# A nanobody against a Fic-like C-terminal domain

The target was a Fic-like C-terminal domain-containing protein from Gammaproteobacteria, where Fic stands for filamentation induced by cAMP.

Target sequence: MTFPSSQVVTPQVTPQVTPQVGELVKVLDKEMNRQEMQDKLNLSDREHFRLNYLKPALDLELVEMTIPDKPNSSLQKYRLTVLGKQLRSKL

Starting nanobody: QVQLVESGGGLVQAGGSLRLSCAASGSISKYLILGWYRQAPGKQRELVAAIINGGITVYADSVKGRFTLSRDNAKNTVYLQMNSLKPEDTAVYYCNVKSGSSYWGQGTQVTVSS

Here is the predicted structure of the unmutated complex.
Amino acid sequence: MTFPSSQVVTPQVTPQVTPQVGELVKVLDKEMNRQEMQDKLNLSDREHFRLNYLKPALDLELVEMTIPDKPNSSLQKYRLTVLGKQLRSKL
Amino acid sequence: QVQLVESGGGLVQAGGSLRLSCAASGSISKYLILGWYRQAPGKQRELVAAIINGGITVYADSVKGRFTLSRDNAKNTVYLQMNSLKPEDTAVYYCNVKSGSSYWGQGTQVTVSS
Repeated sequence: MTFPSSQVVTPQVTPQVTPQVGELVKVLDKEMNRQEMQDKLNLSDREHFRLNYLKPALDLELVEMTIPDKPNSSLQKYRLTVLGKQLRSKL
Repeated sequence: QVQLVESGGGLVQAGGSLRLSCAASGSISKYLILGWYRQAPGKQRELVAAIINGGITVYADSVKGRFTLSRDNAKNTVYLQMNSLKPEDTAVYYCNVKSGSSYWGQGTQVTVSS
């Protein structure tokens, strides 16, 4: 048996919902717009929130848009999906 | 890319049982969320059950106590044991896995007659 010339420290093999996505799921107890969510999380950087909280939560379908056909609408709000609500009950 | 193939659907009398299987073309242990959704005609697709973070199992309220979700990582297969079936469980059942993208099976029909 030959070993590869570069050994990589193996991270934890079980994938995880990140702590950041977990925090969003915990605070989203009603429909909220982006600013409301950021305020609840004490986050001022819009792009940091979008990339590390909102986009992953949307991609995992833990969070959904209220107006999905107009993603950039000024009326857009976000809410937990049923999956997101069930996850929150276990956090 | 993973391919998901559901099986085990069919016609069953109310009160009966079915076991659905979802065979994946690759390792299922790398997905954050594994689960089952269902869609009845004219209705939106709805969550049935999911395994989250490799161990947290959640169920829709309508199926709690009747359905059991499990997996076999060695066989790359997710199972849904459905007991005490009711006509309102009639739907196409879809296997789903999520990691940052969402992948779906083709669905398997479950029909529960009274």

The site on the target combined helical residues (Asp59, Leu60, Val82, Leu83, Gln86, Leu87 and Lys90) with two loop segments, Thr14 to Val17 and Glu61 to Leu62. The nanobody met it with its three binding loops, CDR1 to CDR3, and framework residue Leu47. Numbering runs sequentially along each chain and follows no antibody scheme.

All structures and binding effects described here were computed, not measured. Each variant carried mutations in the nanobody and was compared with the working design, the best one up to that point.

## CDR3 and the edges of the site

The first variant had serine in place of Asn53, arginine in place of Lys98 and methionine in place of Gly100. On the target, Asn53 had packed against Gln16 and Val17 and hydrogen-bonded to the Val17 backbone, Lys98 had lain against Leu60 and formed a salt bridge with Glu61, and Gly100 had grazed Asp59 and Leu60. Computed binding went down. The hydrogen bond and salt bridge survived, and methionine reached Asp59, but the shorter serine lost its packing, one possible cost.

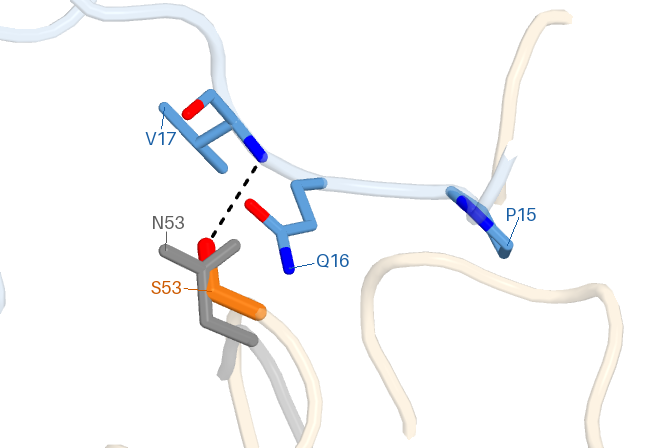
Serine in place of Asn53 near the target's Pro15, Gln16 and Val17, with the old side chain gray, the new one orange and target residues blue. Dashes in these pictures mark polar contacts in a single prediction; the text follows the consensus of the predictions, so the two can differ.

Next came aspartate in place of Ser29, proline in place of Ala50 and serine in place of Gly100. The old residues had only skimmed the target, at Val13 and Pro15, Leu83, and Asp59 and Leu60, respectively. The combination was predicted to impair binding severely, and no reliable complex emerged. Proline, which lacks a backbone hydrogen-bond donor, may have disturbed the strand leading into CDR2.

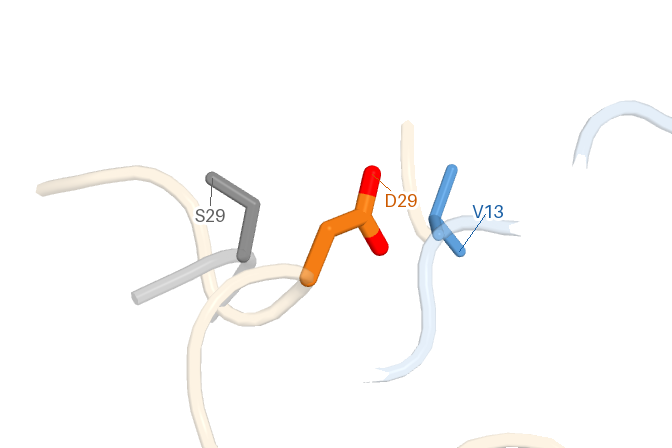
Aspartate in place of Ser29, near the target's Val13.

Another variant put asparagine in place of Ile52, Gly54 and Lys98. Ile52 had rested on the target's Leu83 and Leu87, Gly54 had brushed Thr14, and Lys98 had paired with Glu61. Computed binding fell sharply, leaving the pose uncertain. Removing both a hydrophobic contact and a charge pair could account for that.

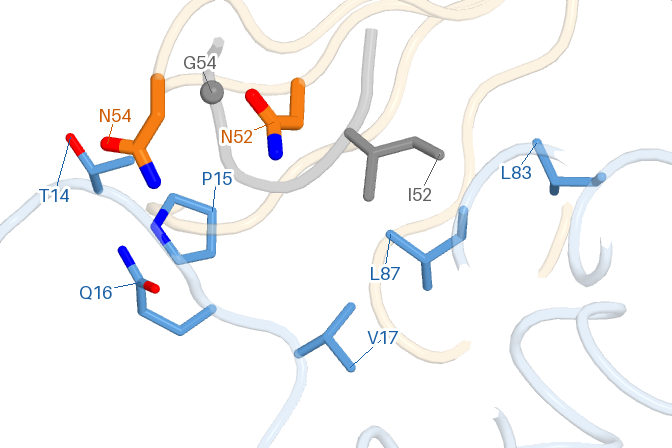
Asparagine in place of Ile52 and Gly54, overlaid on the earlier pose near the target's Thr14 to Val17, Leu83 and Leu87.

Valine in place of Leu32 was combined with tyrosine in place of Lys98 and asparagine in place of Ser102. Leu32 had packed on the target's Pro15, Gln16 and Leu60, while Lys98 and, marginally, Ser102 had met Glu61. Computed binding dropped steeply, with no dependable pose. Tyrosine could not supply the salt bridge, although the three mutations' effects could not be separated.

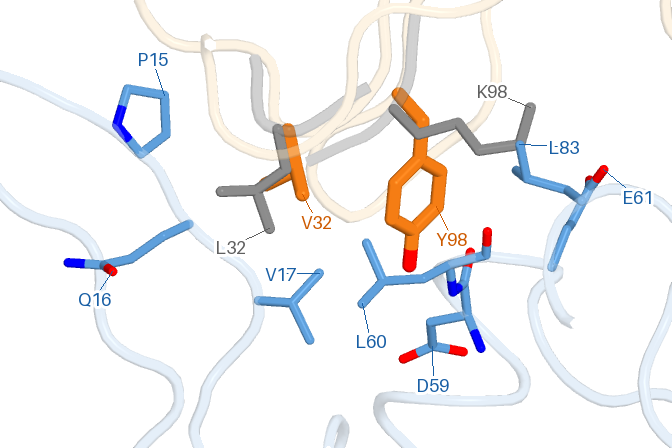
Tyrosine in place of Lys98 and valine in place of Leu32, with target residues including Pro15, Leu60 and Glu61.

Asparagine in place of Tyr31 and threonine in place of Ala50 altered residues in faint contact with the target's Pro15 and Leu83, respectively. The pair was predicted to impair binding greatly, and the nanobody could not be placed with confidence. Such light contacts did not explain the loss; either residue may have supported the nanobody's own shape.

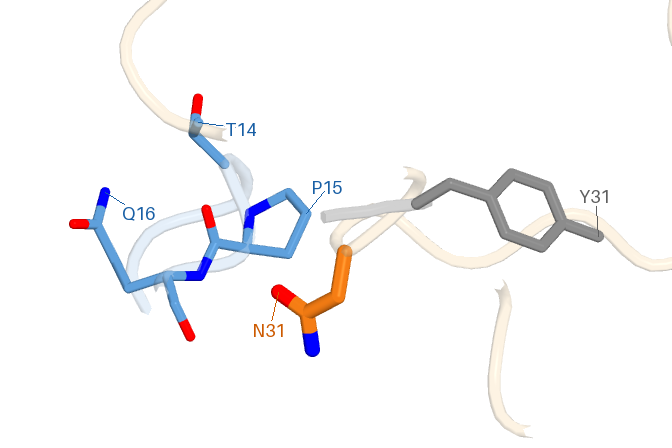
Asparagine in place of Tyr31, overlaid on the earlier pose beside the target's Thr14, Pro15 and Gln16.

## CDR2 and its neighbors, from Lys90 to Val17

Arginine in place of Lys30 came with leucine in place of Thr57. Lys30 had just reached the target's Pro15, and Thr57 its Lys90. Computed binding went up, and this variant became the working design. Arg30 remained peripheral, while the backbone of Leu57 hydrogen-bonded to Lys90. That suggested a better-seated CDR2, though neither mutation was tested alone.

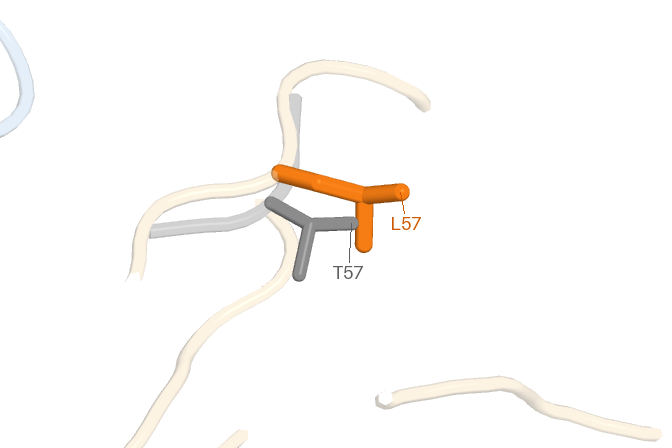
Leucine in place of Thr57, with no target residue close enough to be drawn.

The following variant had lysine in place of Arg30, isoleucine in place of Leu57 and arginine in place of Lys98, whose target partners had been Pro15, Lys90, and Leu60 and Glu61, respectively. Computed binding went down a long way. Yet Ile57 kept the backbone bond, and Arg98 kept the salt bridge while adding a hydrogen bond to the Leu60 backbone. The contacts offered no explanation.

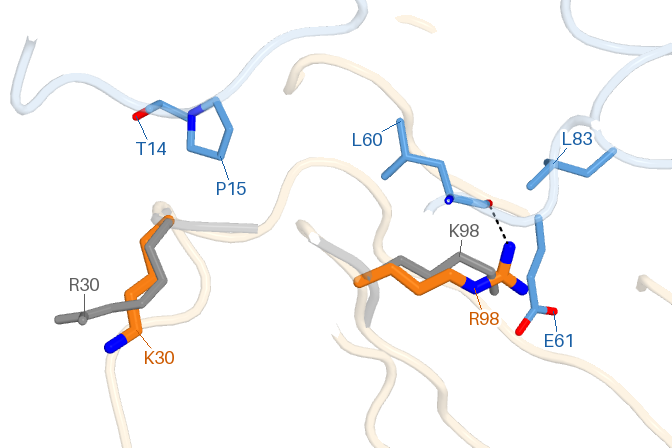
Arginine in place of Lys98 and lysine in place of Arg30, near the target's Thr14, Pro15, Leu60, Glu61 and Leu83.

Arginine in place of Asn53 was then tried alone, where asparagine had fitted against the target's Gln16 and Val17. It was predicted to impair binding strongly. Arginine preserved the packing and the bond to the Val17 backbone, and the nanobody's Ile52 even regained contact with Leu83. Perhaps a long, charged side chain was costly to confine beside this loop.

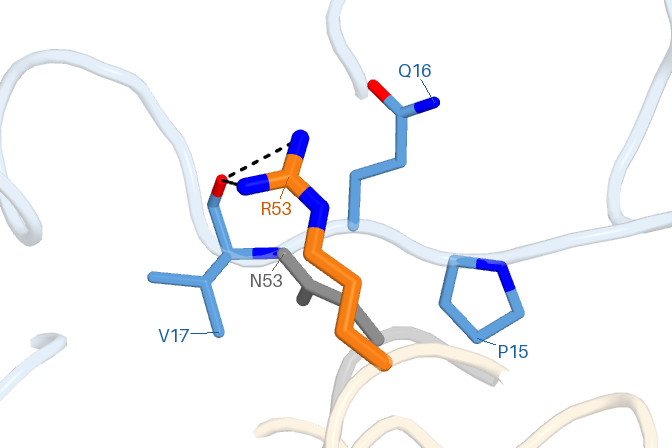
Arginine in place of Asn53, beside the target's Pro15, Gln16 and Val17.

Isoleucine in place of Asn53 was joined by phenylalanine in place of Leu57 and asparagine in place of Ser99. The old residues had hydrogen-bonded to the target's Val17, bonded to Lys90 and grazed Leu60, respectively. Computed binding declined heavily. Phe57 retained the backbone bond and Asn99 brushed Pro15, but Ile53 packed on Pro15 and Gln16 without bonding to Val17. Its nonpolar side chain may have left that backbone unsatisfied.

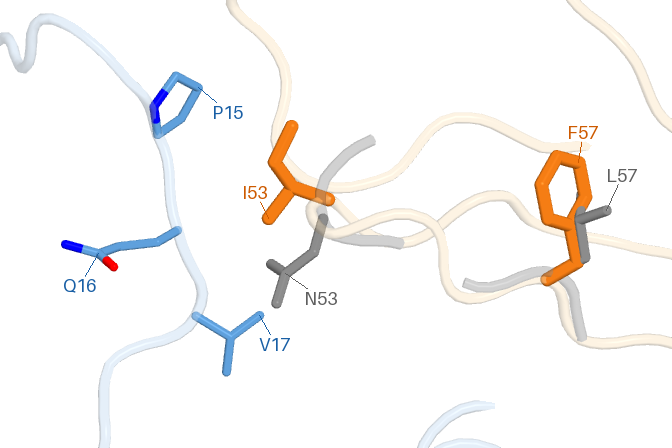
Isoleucine in place of Asn53 and phenylalanine in place of Leu57, with the old binder overlaid on the new pose near the target's Pro15 to Val17.

Tyrosine in place of Gly100 added a ring where CDR3 had hardly met the target's Asp59. This single mutation was predicted to impair binding. Tyrosine packed on the target's Pro56 and Leu60, and the nanobody's Ile52 again reached Leu83. The extra contact evidently did not pay, possibly because the bulk strained CDR3.

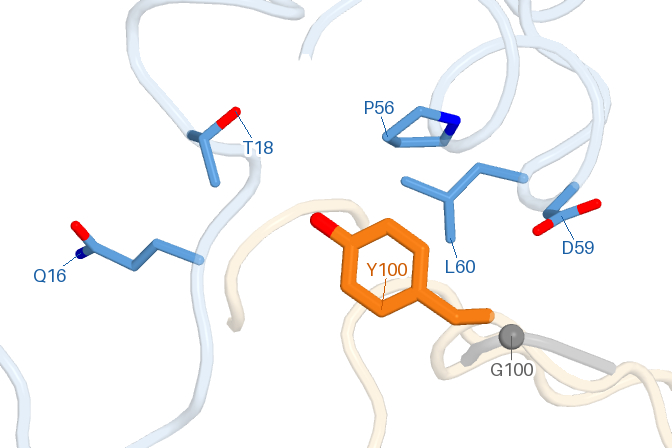
Tyrosine in place of Gly100, with target residues including Pro56, Asp59 and Leu60.

Serine in place of Asn53 returned, now with glycine in place of Ser99. Asn53 had held the target's Gln16 and Val17, and Ser99 had skimmed Leu60. Computed binding went down. Ser53 bonded to the backbones of both Pro15 and Val17 and packed on Gln16, while Gly99 stayed marginal. Lost packing on Val17 or a floppier CDR3 may have outweighed the added bond.

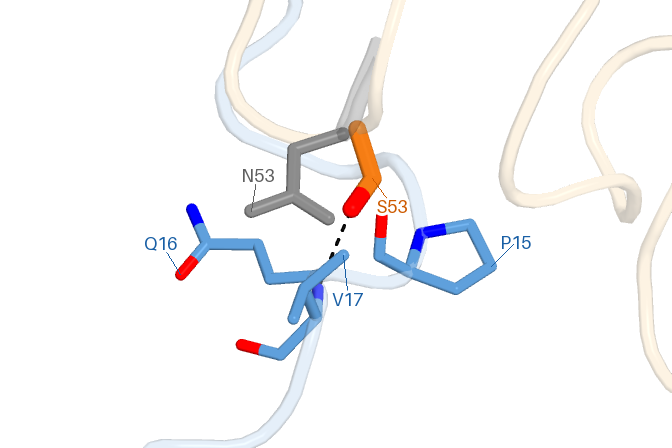
Serine in place of Asn53, with the old binder overlaid on the new pose beside the target's Pro15 to Val17.

A further variant put serine in place of both Ile33 and Asn53. Ile33 had spanned the target's Leu60 and Leu83, and Asn53 had met Gln16 and Val17. Computed binding plunged, and no trustworthy pose was found. Other variants with Ser53 had kept a pose, so stripping the hydrophobic cover from the two leucines was the likelier cause.

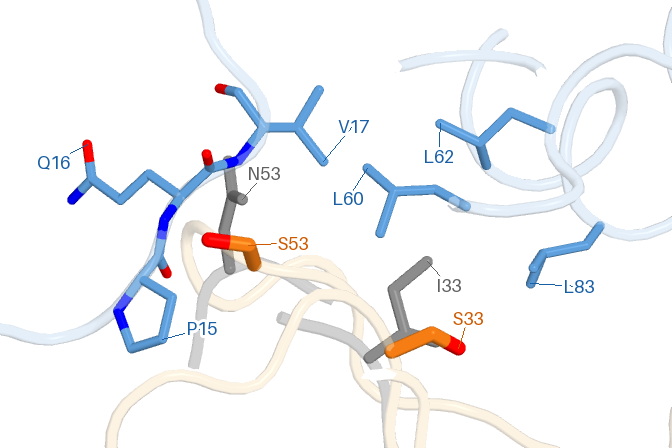
Serine in place of Asn53 and Ile33, overlaid on the earlier pose near target residues including Val17, Leu60 and Leu83.

Aspartate in place of Ile52, tyrosine in place of Asn53 and glutamine in place of Val58 changed CDR2 residues that had packed on the target's Leu87, Gln16 and Val17, and Gln86 and Lys90, respectively. Together they were predicted to impair binding drastically, with no credible arrangement of the complex. A charge against leucine was one plausible penalty, a bulky ring beside the loop another.

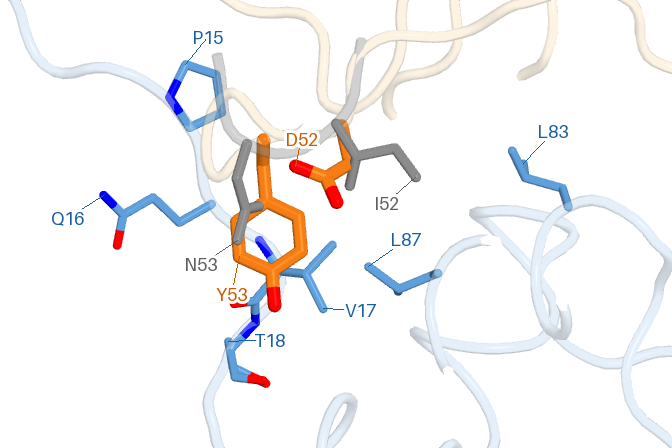
Tyrosine in place of Asn53 and aspartate in place of Ile52, overlaid on the earlier pose near target residues including Val17, Leu83 and Leu87.

Arginine in place of Asn53 reappeared with threonine in place of Val58 and alanine in place of Ser99. On the target, the old residues had contacted Gln16 and Val17, Gln86 and Lys90, and, faintly, Leu60. Computed binding was far lower and the pose unresolved. Arg53 had been costly alone, so little could be concluded about its companions.

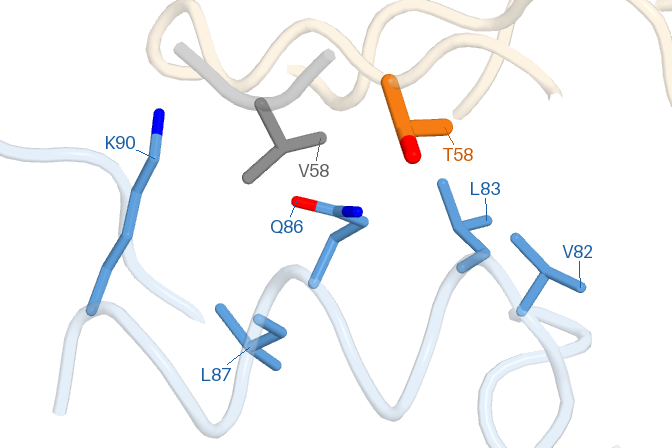
Threonine in place of Val58, near the target's Val82, Leu83, Gln86, Leu87 and Lys90.

## CDR1 and CDR2 around Val17

Valine in place of Leu32 was next tested by itself, shortening a side chain that had packed on the target's Pro15, Gln16 and Leu60. It was predicted to improve binding greatly and entered the working design. Valine kept those partners and added Val17, which the nanobody's Ile52 now reached too. The compact side chain probably let the surfaces settle closer together. Its benefit had been hidden earlier, when it accompanied Tyr98 and Asn102.

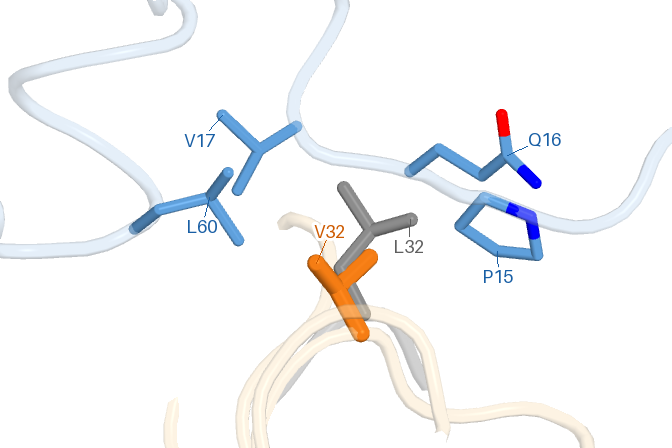
Valine in place of Leu32, among the target's Pro15, Gln16, Val17 and Leu60.

Leucine in place of Val32 was then combined with aspartate in place of Arg30 and serine in place of Asn53. Val32 had sat between the target's Pro15 to Val17 loop and Leu60, Arg30 had grazed Pro15, and Asn53 had bonded to Val17. Computed binding went down sharply. Asp30 stayed peripheral, Ser53 lost the bond, and Ile52 lost contact with Val17. Leu32 touched the same residues as valine had, suggesting that fit mattered more than which partners were reached.

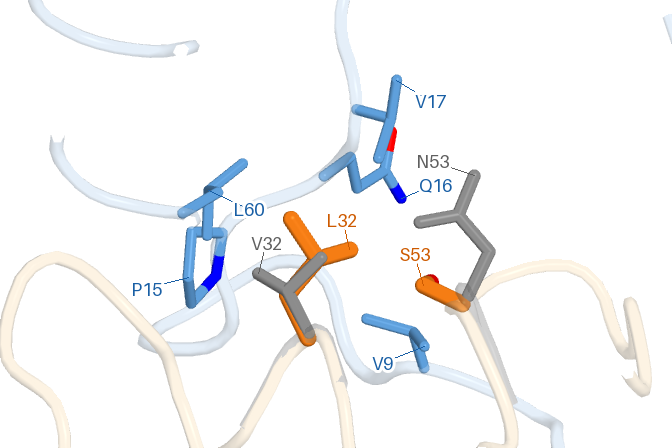
Leucine in place of Val32 and serine in place of Asn53, with the old binder overlaid on the new pose near target residues including Val17 and Leu60.

Glutamine in place of Ser29, phenylalanine in place of Val32 and glutamate in place of Val58 followed. Ser29 had brushed the target's Thr14, Val32 had nestled between the loop and Leu60, and Val58 had packed on Gln86 and Lys90. The set was predicted to impair binding severely and gave no convincing pose. Phenylalanine may have overfilled the space that suited valine, though the new charge could also have contributed.

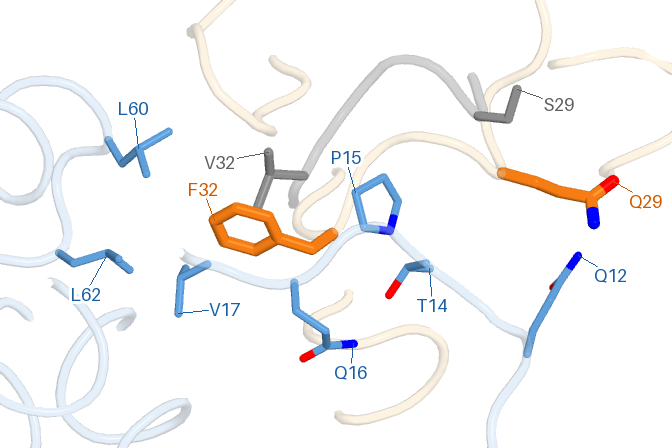
Phenylalanine in place of Val32 and glutamine in place of Ser29, with target residues including Thr14, Val17 and Leu60.

Threonine in place of Ile52 put a smaller, more polar residue where isoleucine had packed on the target's Val17 and Leu87. Computed binding was essentially unchanged, and the mutation was not kept. Threonine only grazed those partners. The nanobody's Ile33 traded Leu60 for Leu62, and Asn53 lost its packing on Gln16 and moved its bond from the Val17 backbone to that of Pro15. The interface apparently adjusted to compensate.

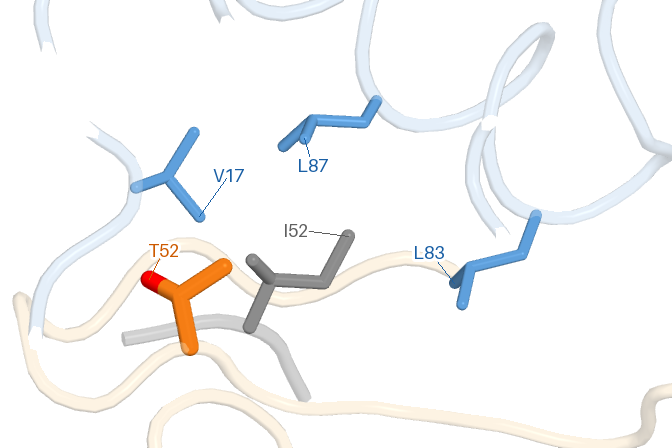
Threonine in place of Ile52, near the target's Val17, Leu83 and Leu87.

Valine in place of Ile52 came with glutamine in place of Ser29 and serine in place of Gly100. Ile52 had packed on the target's Val17 and Leu87, while the other two had skimmed Thr14 and Asp59, respectively. Computed binding went up, and all three mutations were kept. Val52 held both partners, Gln29 and Ser100 remained marginal, and the nanobody's Ile33 gained Leu62. However, its Val58 lost contact with Lys90, and its Tyr59 lost a backbone bond to Gln86. A snugger hydrophobic fit was plausible, but no single mutation could be credited.

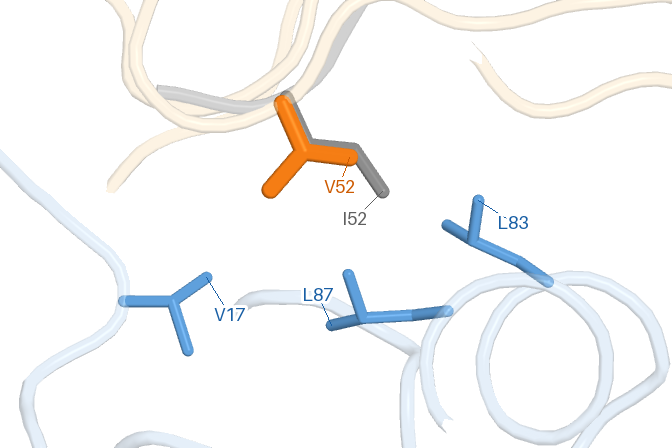
Valine in place of Ile52, near the target's Val17, Leu83 and Leu87.

## The interface as a whole

That last variant was the best overall, with a confidently modelled interface and computed binding far above the start. It carried Gln29, Arg30, Val32, Val52, Leu57 and Ser100.

Final nanobody: QVQLVESGGGLVQAGGSLRLSCAASGSIQRYVILGWYRQAPGKQRELVAAIVNGGILVYADSVKGRFTLSRDNAKNTVYLQMNSLKPEDTAVYYCNVKSSSSYWGQGTQVTVSS

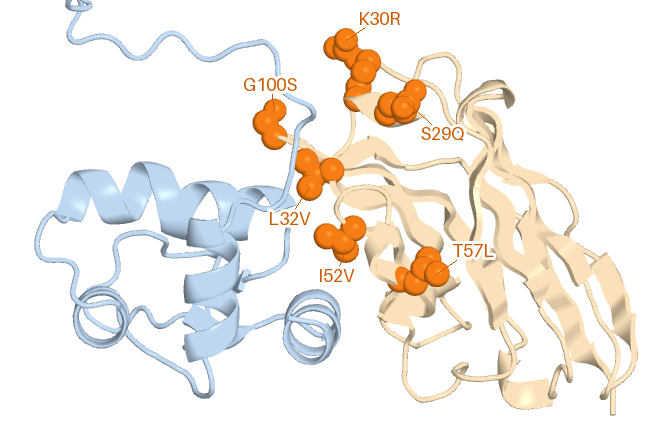
The final complex, with the target pale blue, the nanobody pale orange and side chains that differ from the start as orange spheres.

The predictions favored compact hydrophobic side chains across the center of the site. The clearest case was the nanobody's Val32, against the target's Pro15 to Val17 and Leu60. Beside it, Ile33 covered the target's Leu60, Leu62 and Leu83, Val52 met Val17 and Leu87, Leu47 lay on Val82 and Leu83, and Ile56 on Leu87 and Lys90.

Around that center, they favored keeping the nanobody's Asn53 for the target's Val17 backbone and Lys98 for its Glu61. Every variant replacing either had lower computed binding, although only Arg53 was tested alone. In the final model, the backbone of Leu57 bonded to the target's Lys90, and Val58 packed on Gln86. The nanobody's Asp61 and Lys64 also hydrogen-bonded to Gln86, and its Ser102 to Glu61.

The predictions argued against arginine at nanobody position 53, tyrosine at 100 and a side chain larger than valine at 32. With less certainty, because the mutations came in groups, they also disfavored serine at 33, asparagine or aspartate at 52, polar residues at 58 and replacing Ala50. Added contacts alone did not reliably raise computed binding; close fit with the polar partners preserved was the better guide.